Biochemist: The target is a DUF732 domain-containing protein from Nocardiopsaceae.

Target sequence: MRALTATLAALALTAATACGNSGPDLPEHEQAFLDALYEDAKQAGSGIHGLGDQDNLDLGYAVCEDLADGMAPTDVVASLQPAGEETPISKVASSLVGHADVYLCDTDE

Starting nanobody, numbered sequentially: QVQLVESGGALVQPGGSLRLSCAASGFAVRDGRMRWYRQAPGKEREWVAGMDDRFGLISYEDSVKGRFTISRDDARNTVYLQMNSLKPEDTAVYYCNVRLGGSYWGQGTQVTVSS

Co-folded model of the target and the binder:
Amino acid sequence: MRALTATLAALALTAATACGNSGPDLPEHEQAFLDALYEDAKQAGSGIHGLGDQDNLDLGYAVCEDLADGMAPTDVVASLQPAGEETPISKVASSLVGHADVYLCDTDE
Amino acid sequence: QVQLVESGGALVQPGGSLRLSCAASGFAVRDGRMRWYRQAPGKEREWVAGMDDRFGLISYEDSVKGRFTISRDDARNTVYLQMNSLKPEDTAVYYCNVRLGGSYWGQGTQVTVSS
Repeated sequence: MRALTATLAALALTAATACGNSGPDLPEHEQAFLDALYEDAKQAGSGIHGLGDQDNLDLGYAVCEDLADGMAPTDVVASLQPAGEETPISKVASSLVGHADVYLCDTDE
Repeated sequence: QVQLVESGGALVQPGGSLRLSCAASGFAVRDGRMRWYRQAPGKEREWVAGMDDRFGLISYEDSVKGRFTISRDDARNTVYLQMNSLKPEDTAVYYCNVRLGGSYWGQGTQVTVSS
């Protein structure tokens, strides 16, 4: 605690929570969301990773906002699947909603 | 400050049409995640339609697909809901909503579909 905070070498210990990626640091729950989403996208043949990590995170948090505003989960899925159009997002809409709910929406205490 | 003002709600007969307007101030509608919701008496508020320019999403709840059209006019900073082939089950207060880091709601406009 006090002694280890006085040693500059121990400083990197506290940074280990966030400094794992080549890009911006991501909390563990955000990385878990992306990992689950991209695994499902691979199985579905969706190129959703092409939106980029930040856009996919923003989309996941938009799902959380919609659920918090009282949208039924099925309506949130429908909101990601416009007019039966096949897009990278529409191919994984159910997975995106489910993973956001698990990893992004329930992380506050 | 973000403000949304809905208008255009009215009493119409089944099969009729209405166009709702949501005039926005404090932000540009193209930058927001714009949505329409409705709430019938004794029911929970439900999503109707959404427009998200960032992700290219224009989408509708299943029961209104093919009858309702969301659109916007950036010059007037206004979002519209064109409602065609109206049914009694469309009777509700219609709310405009935007997400801009927080959720902002209008006061609603009443749509009544009755013979």

Structural biologist: All structures here are computed rather than measured, and each binding change reflects how a prediction rates that variant's interface.

Biochemist: What happens with F to Y at position 55 and R to L at position 99?

Structural biologist: The design is a much poorer predicted binder, with no reliable placement on the target. In the starting nanobody, F55 in CDR2 rests against target L51, D55, L59 and I89, while R99 in CDR3 forms salt bridges with target E65 and D69. Either a hydroxyl in that mostly greasy patch or the lost charge could be responsible.

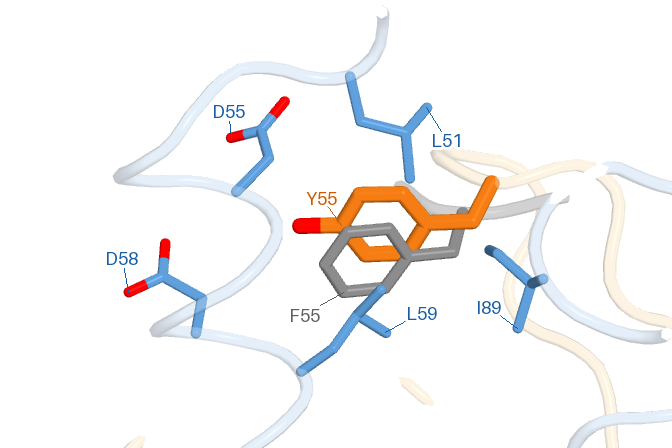
F to Y at position 55 near target L51, L59 and I89, with the old side chain gray, the new one orange and target residues blue. These views use one predicted model apiece and draw its polar contacts as dashes; a bond that most other predictions lack is treated as absent in the text.

Biochemist: And L to I at position 57 with R to K at position 99?

Structural biologist: The modelled interaction gets stronger, so this becomes the template. In CDR2, I57 keeps target L80 and trades P82 for I89. K99 still pairs with target D69, but its other salt bridge moves from E65 to D66. Both mutations preserve the chemistry while adjusting shape, and either may supply the gain.

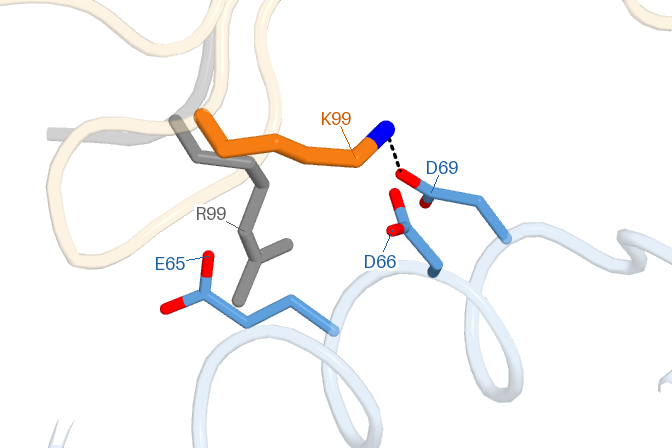
R to K at position 99 beside target E65, D66 and D69.

Biochemist: What about R to K at position 33 and G to S at position 101?

Structural biologist: Predicted binding falls sharply, and no dependable pose emerges. The template's R33, in CDR1, hydrogen-bonds to the backbone of target A62 and pairs with E65 and D66. Lysine may be unable to do all that at once, though replacing G101, which only grazes target E65, could also disturb CDR3.

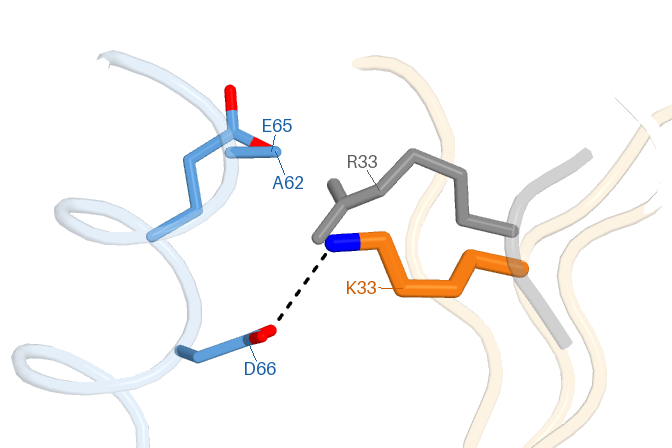
R to K at position 33 beside target A62, E65 and D66.

Biochemist: Suppose we take I to L at position 57 and K to P at position 99.

Structural biologist: That gives a far weaker modelled interaction and an uncertain placement. Leucine already fitted at 57 in the starting nanobody, so I suspect proline, which removes the charge facing target D66 and D69 and constrains the backbone.

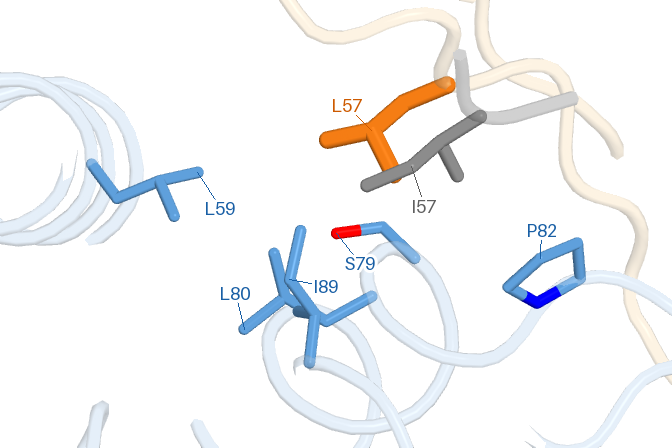
I to L at position 57 near target L80, P82 and I89.

Biochemist: How do F to M at position 55 and S to Y at position 103 fare?

Structural biologist: They make a much poorer predicted binder, without a trustworthy pose. Flexible methionine replaces a ring lying on target L59 and I89, and bulky tyrosine replaces a CDR3 serine hydrogen-bonded to target D69. Either could spoil the fit.

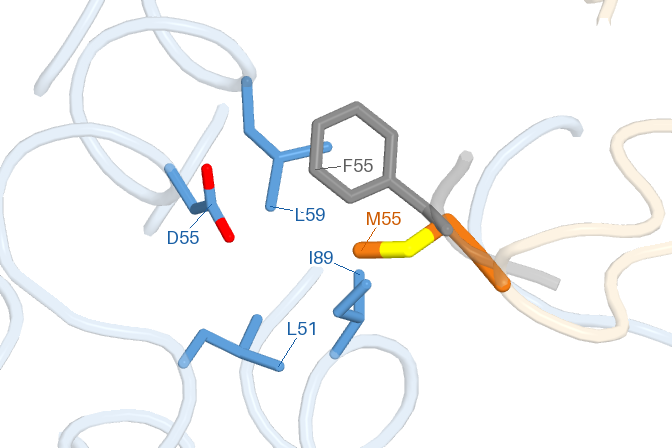
F to M at position 55 near target L51, L59 and I89.

Biochemist: What comes of I to V at position 57 and G to R at position 101?

Structural biologist: The modelled interaction weakens. Valine, a carbon shorter, holds on to target L80 but no longer reaches I89. R101 merely brushes target E65, as glycine does, so its charge earns no salt bridge.

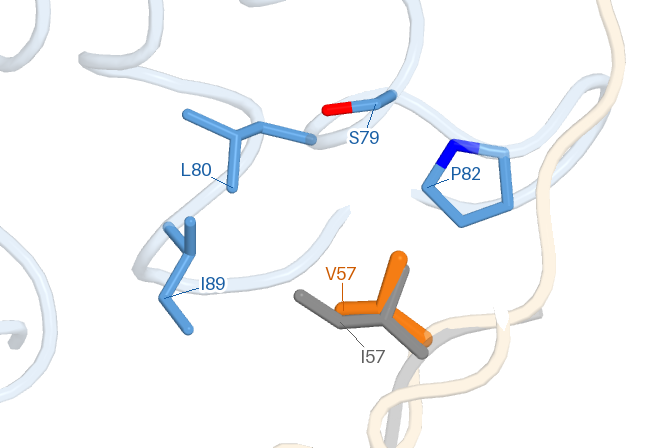
I to V at position 57 near target L80 and I89.

Biochemist: And F to W at position 55, together with I to V at position 57?

Structural biologist: This is a poorer predicted binder than the template. W55 keeps target L59 and I89 and adds D58 and A62, while V57 again loses I89. That recurring loss suggests isoleucine's reach matters, although tryptophan may carry its own cost.

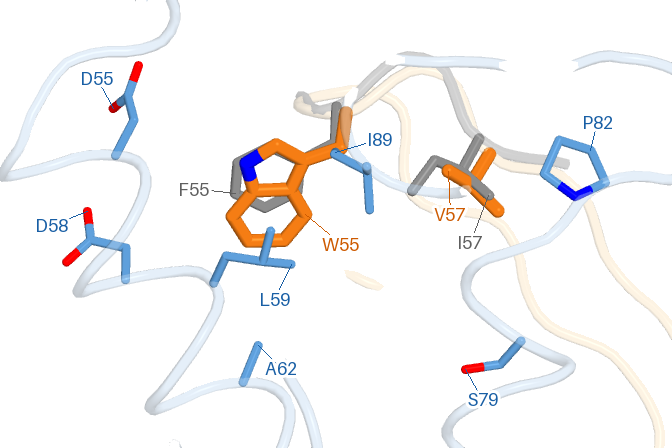
F to W at position 55 and I to V at position 57, near target D58, L59, A62 and I89.

Biochemist: What do R to N at position 33 and G to D at position 101 do?

Structural biologist: They greatly weaken the modelled interaction, leaving the pose unresolved. Asparagine lacks the charge that R33 offers target E65 and D66, and D101 brings a negative charge toward the same acidic stretch. Both plausibly hurt.

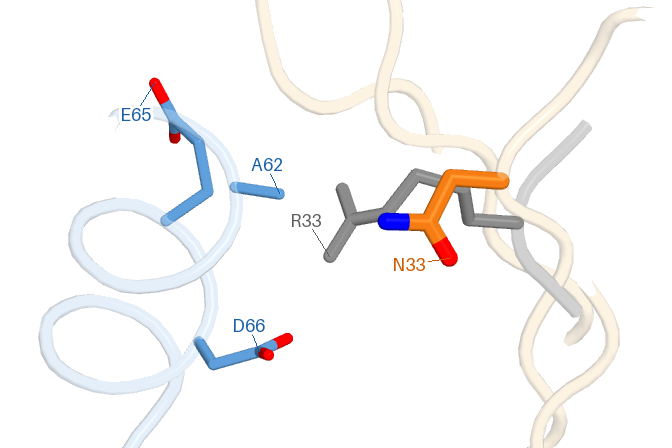
R to N at position 33 beside target A62, E65 and D66.

Biochemist: How about D to F at position 52 and D to S at position 53?

Structural biologist: We get a better predicted binder and a new template. Neither CDR2 aspartate makes a lasting contact, whereas F52 settles against target L59 and A62. S53 stays out of contact. The added hydrophobic packing may help, as may shedding two negative charges near an acidic target. Elsewhere, binder R35 gains a salt bridge to target D69, while K99 lets go of target D66 and W105 of D69.

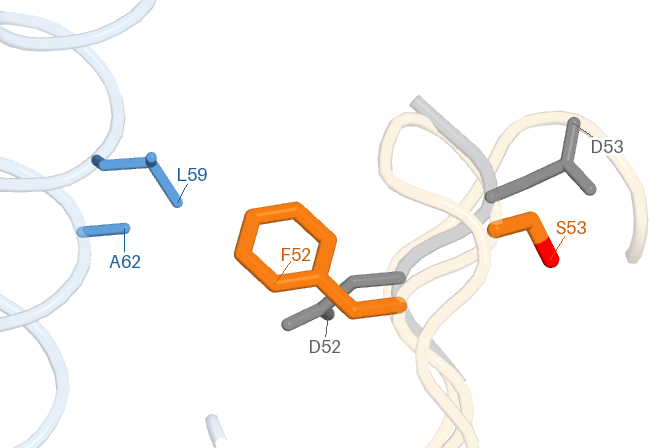
D to F at position 52 and D to S at position 53, with target L59 and A62.

Biochemist: Now take F to H at position 52, R to S at position 54 and I to V at position 58.

Structural biologist: The design is a far poorer predicted binder, with no convincing pose. Histidine makes the ring facing target L59 and A62 more polar, and serine cannot reproduce R54's salt bridges with target D55 and D58. Binder I58 only skims target P82 and A83, so it seems the least likely cause.

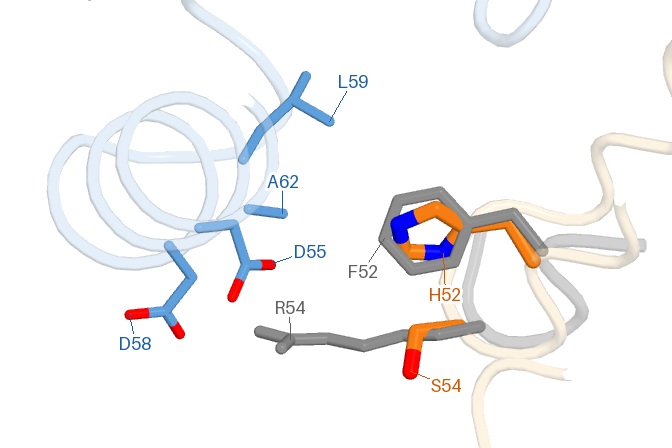
F to H at position 52 and R to S at position 54, near target D55, D58, L59 and A62.

Biochemist: What follows from F to Y at position 55 with S to R at position 103?

Structural biologist: The modelled interaction becomes much weaker, and the placement is unreliable. Tyrosine again brings a hydroxyl toward target L59 and I89. Arginine might seem suited to target D69, which S103 only grazes here, but its bulk could interfere, so the blame stays unassigned.

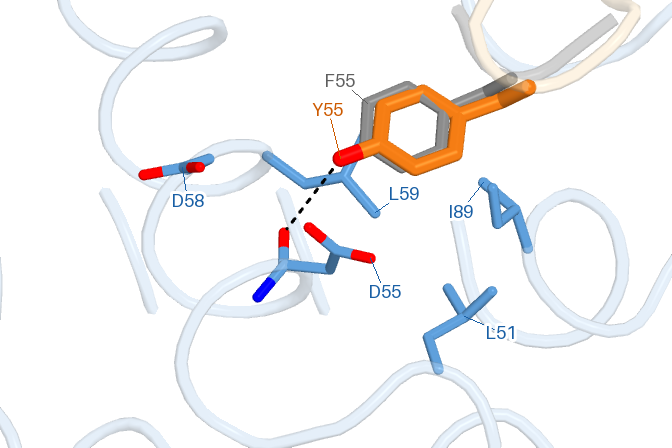
F to Y at position 55 near target D55, L59 and I89.

Biochemist: And R to N at position 35, R to Y at position 54 and S to Y at position 103?

Structural biologist: Predicted binding drops steeply, with no settled pose. Two positive charges disappear together: R35 in CDR1, paired with target D66 and D69, and R54, paired with target D55 and D58. That may be too much on such an acidic surface, and Y103 adds bulk too.

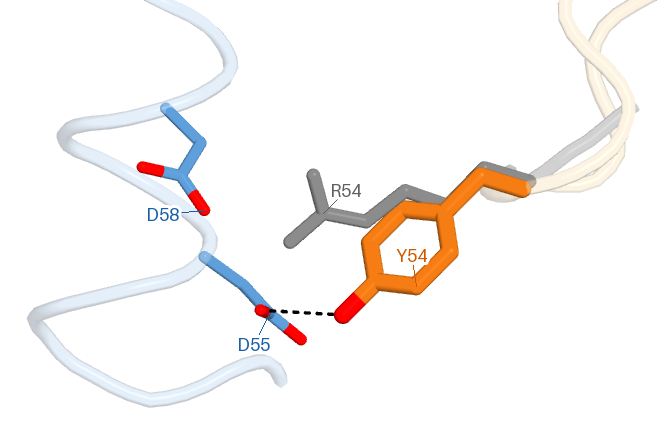
R to Y at position 54 beside target D55 and D58.

Biochemist: What about R to S at position 35, R to K at position 54 and G to D at position 56?

Structural biologist: The modelled interaction strengthens, and all three enter the template. K54 keeps the salt bridges to target D55 and D58. S35 gives up those to D66 and D69, but binder K99 regains D66 and packs against D69, so R35 is dispensable here. Binder position 56 has no persistent contact either way. The contacts don't clearly explain the gain.

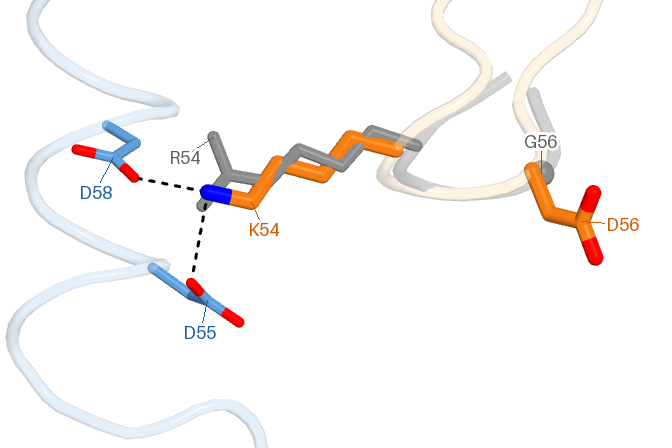
R to K at position 54 and G to D at position 56, with target D55 and D58.

Biochemist: How does the design do with F to W at position 52, D to G at position 56 and K to P at position 99?

Structural biologist: It is a much poorer predicted binder. W52 retains target L59 and A62 and adds L80, and G56 makes no lasting contact. P99, however, loses the salt bridges to target D66 and D69 and only brushes E65 and D69. That is the likeliest cause, though it isn't isolated.

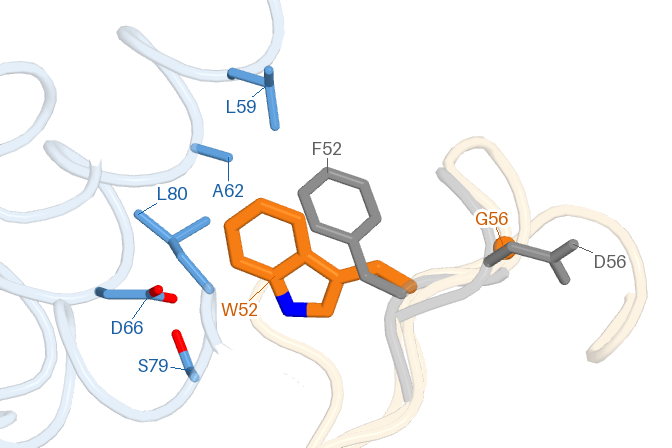
F to W at position 52 and D to G at position 56, with target L59, A62 and L80.

Biochemist: And F to Y at position 55 with K to Y at position 99?

Structural biologist: The modelled interaction is far weaker, and no credible pose appears. Y99 cannot supply a positive charge to target D66 and D69, while Y55 again adds polarity at the hydrophobic patch around target L59.

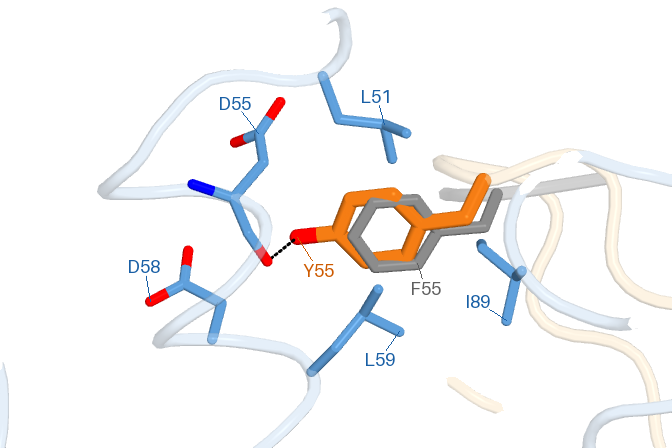
F to Y at position 55 near target L51, L59 and I89.

Biochemist: What happens with R to G at position 33, F to Y at position 52 and F to P at position 55?

Structural biologist: The result is a much poorer predicted binder whose placement is uncertain. Glycine removes the side chain engaging target A62, E65 and D66, proline removes the ring on target L51, L59 and I89, and Y52 adds a hydroxyl near L59. Any of these could contribute.

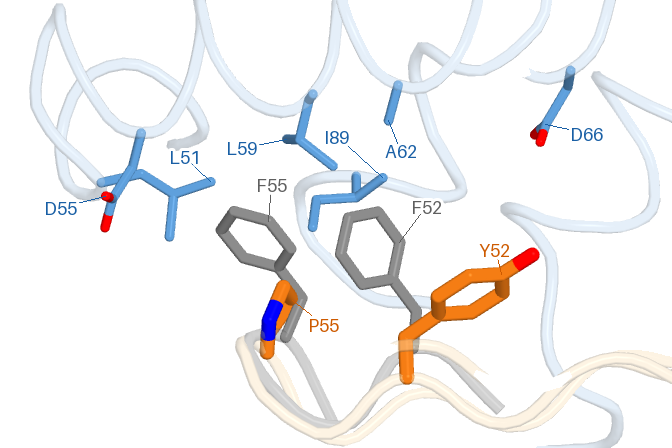
F to Y at position 52 and F to P at position 55 near target L59, A62 and I89, with the variant laid onto the template's pose.

Biochemist: Which design comes out best overall?

Structural biologist: The template carrying S35, F52, S53, K54, D56, I57 and K99. It is a far better predicted binder than the start, with a confidently modelled interface.

Its sequence: QVQLVESGGALVQPGGSLRLSCAASGFAVRDGRMSWYRQAPGKEREWVAGMFSKFDIISYEDSVKGRFTISRDDARNTVYLQMNSLKPEDTAVYYCNVKLGGSYWGQGTQVTVSS

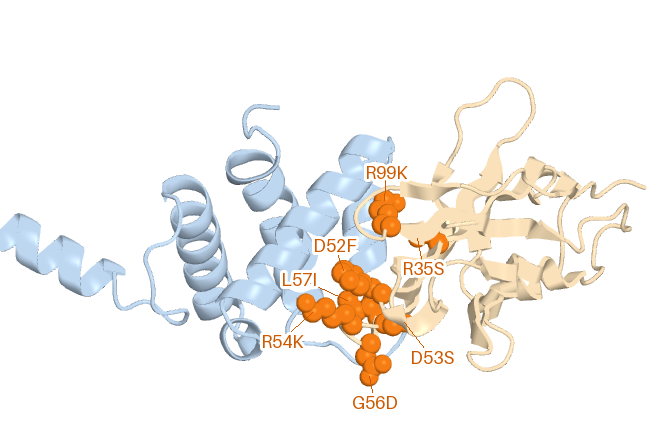
The whole final complex, with the target pale blue, the binder pale orange and side chains that differ from the start as orange spheres.

Biochemist: So what does this target want from a binder?

Structural biologist: The predictions favor positive charges along its acidic helix: binder K54 for target D55 and D58, R33 for E65 and D66, and K99 for D66 and D69. Alongside them, they favor hydrophobic side chains: F52 on target L59 and A62, F55 on L51, L59 and I89, and I57 on L80 and I89. Binder W47 covers target M71, D75, A78 and S79, S59 hydrogen-bonds to the S79 backbone, and S103 and W105 meet D69.

They disfavor losing the charge at binder positions 33, 54 or 99, putting polar rings at 52 or 55, shortening I57, and enlarging G101 or S103. Since the mutations always come in combination, each of those preferences is an inference.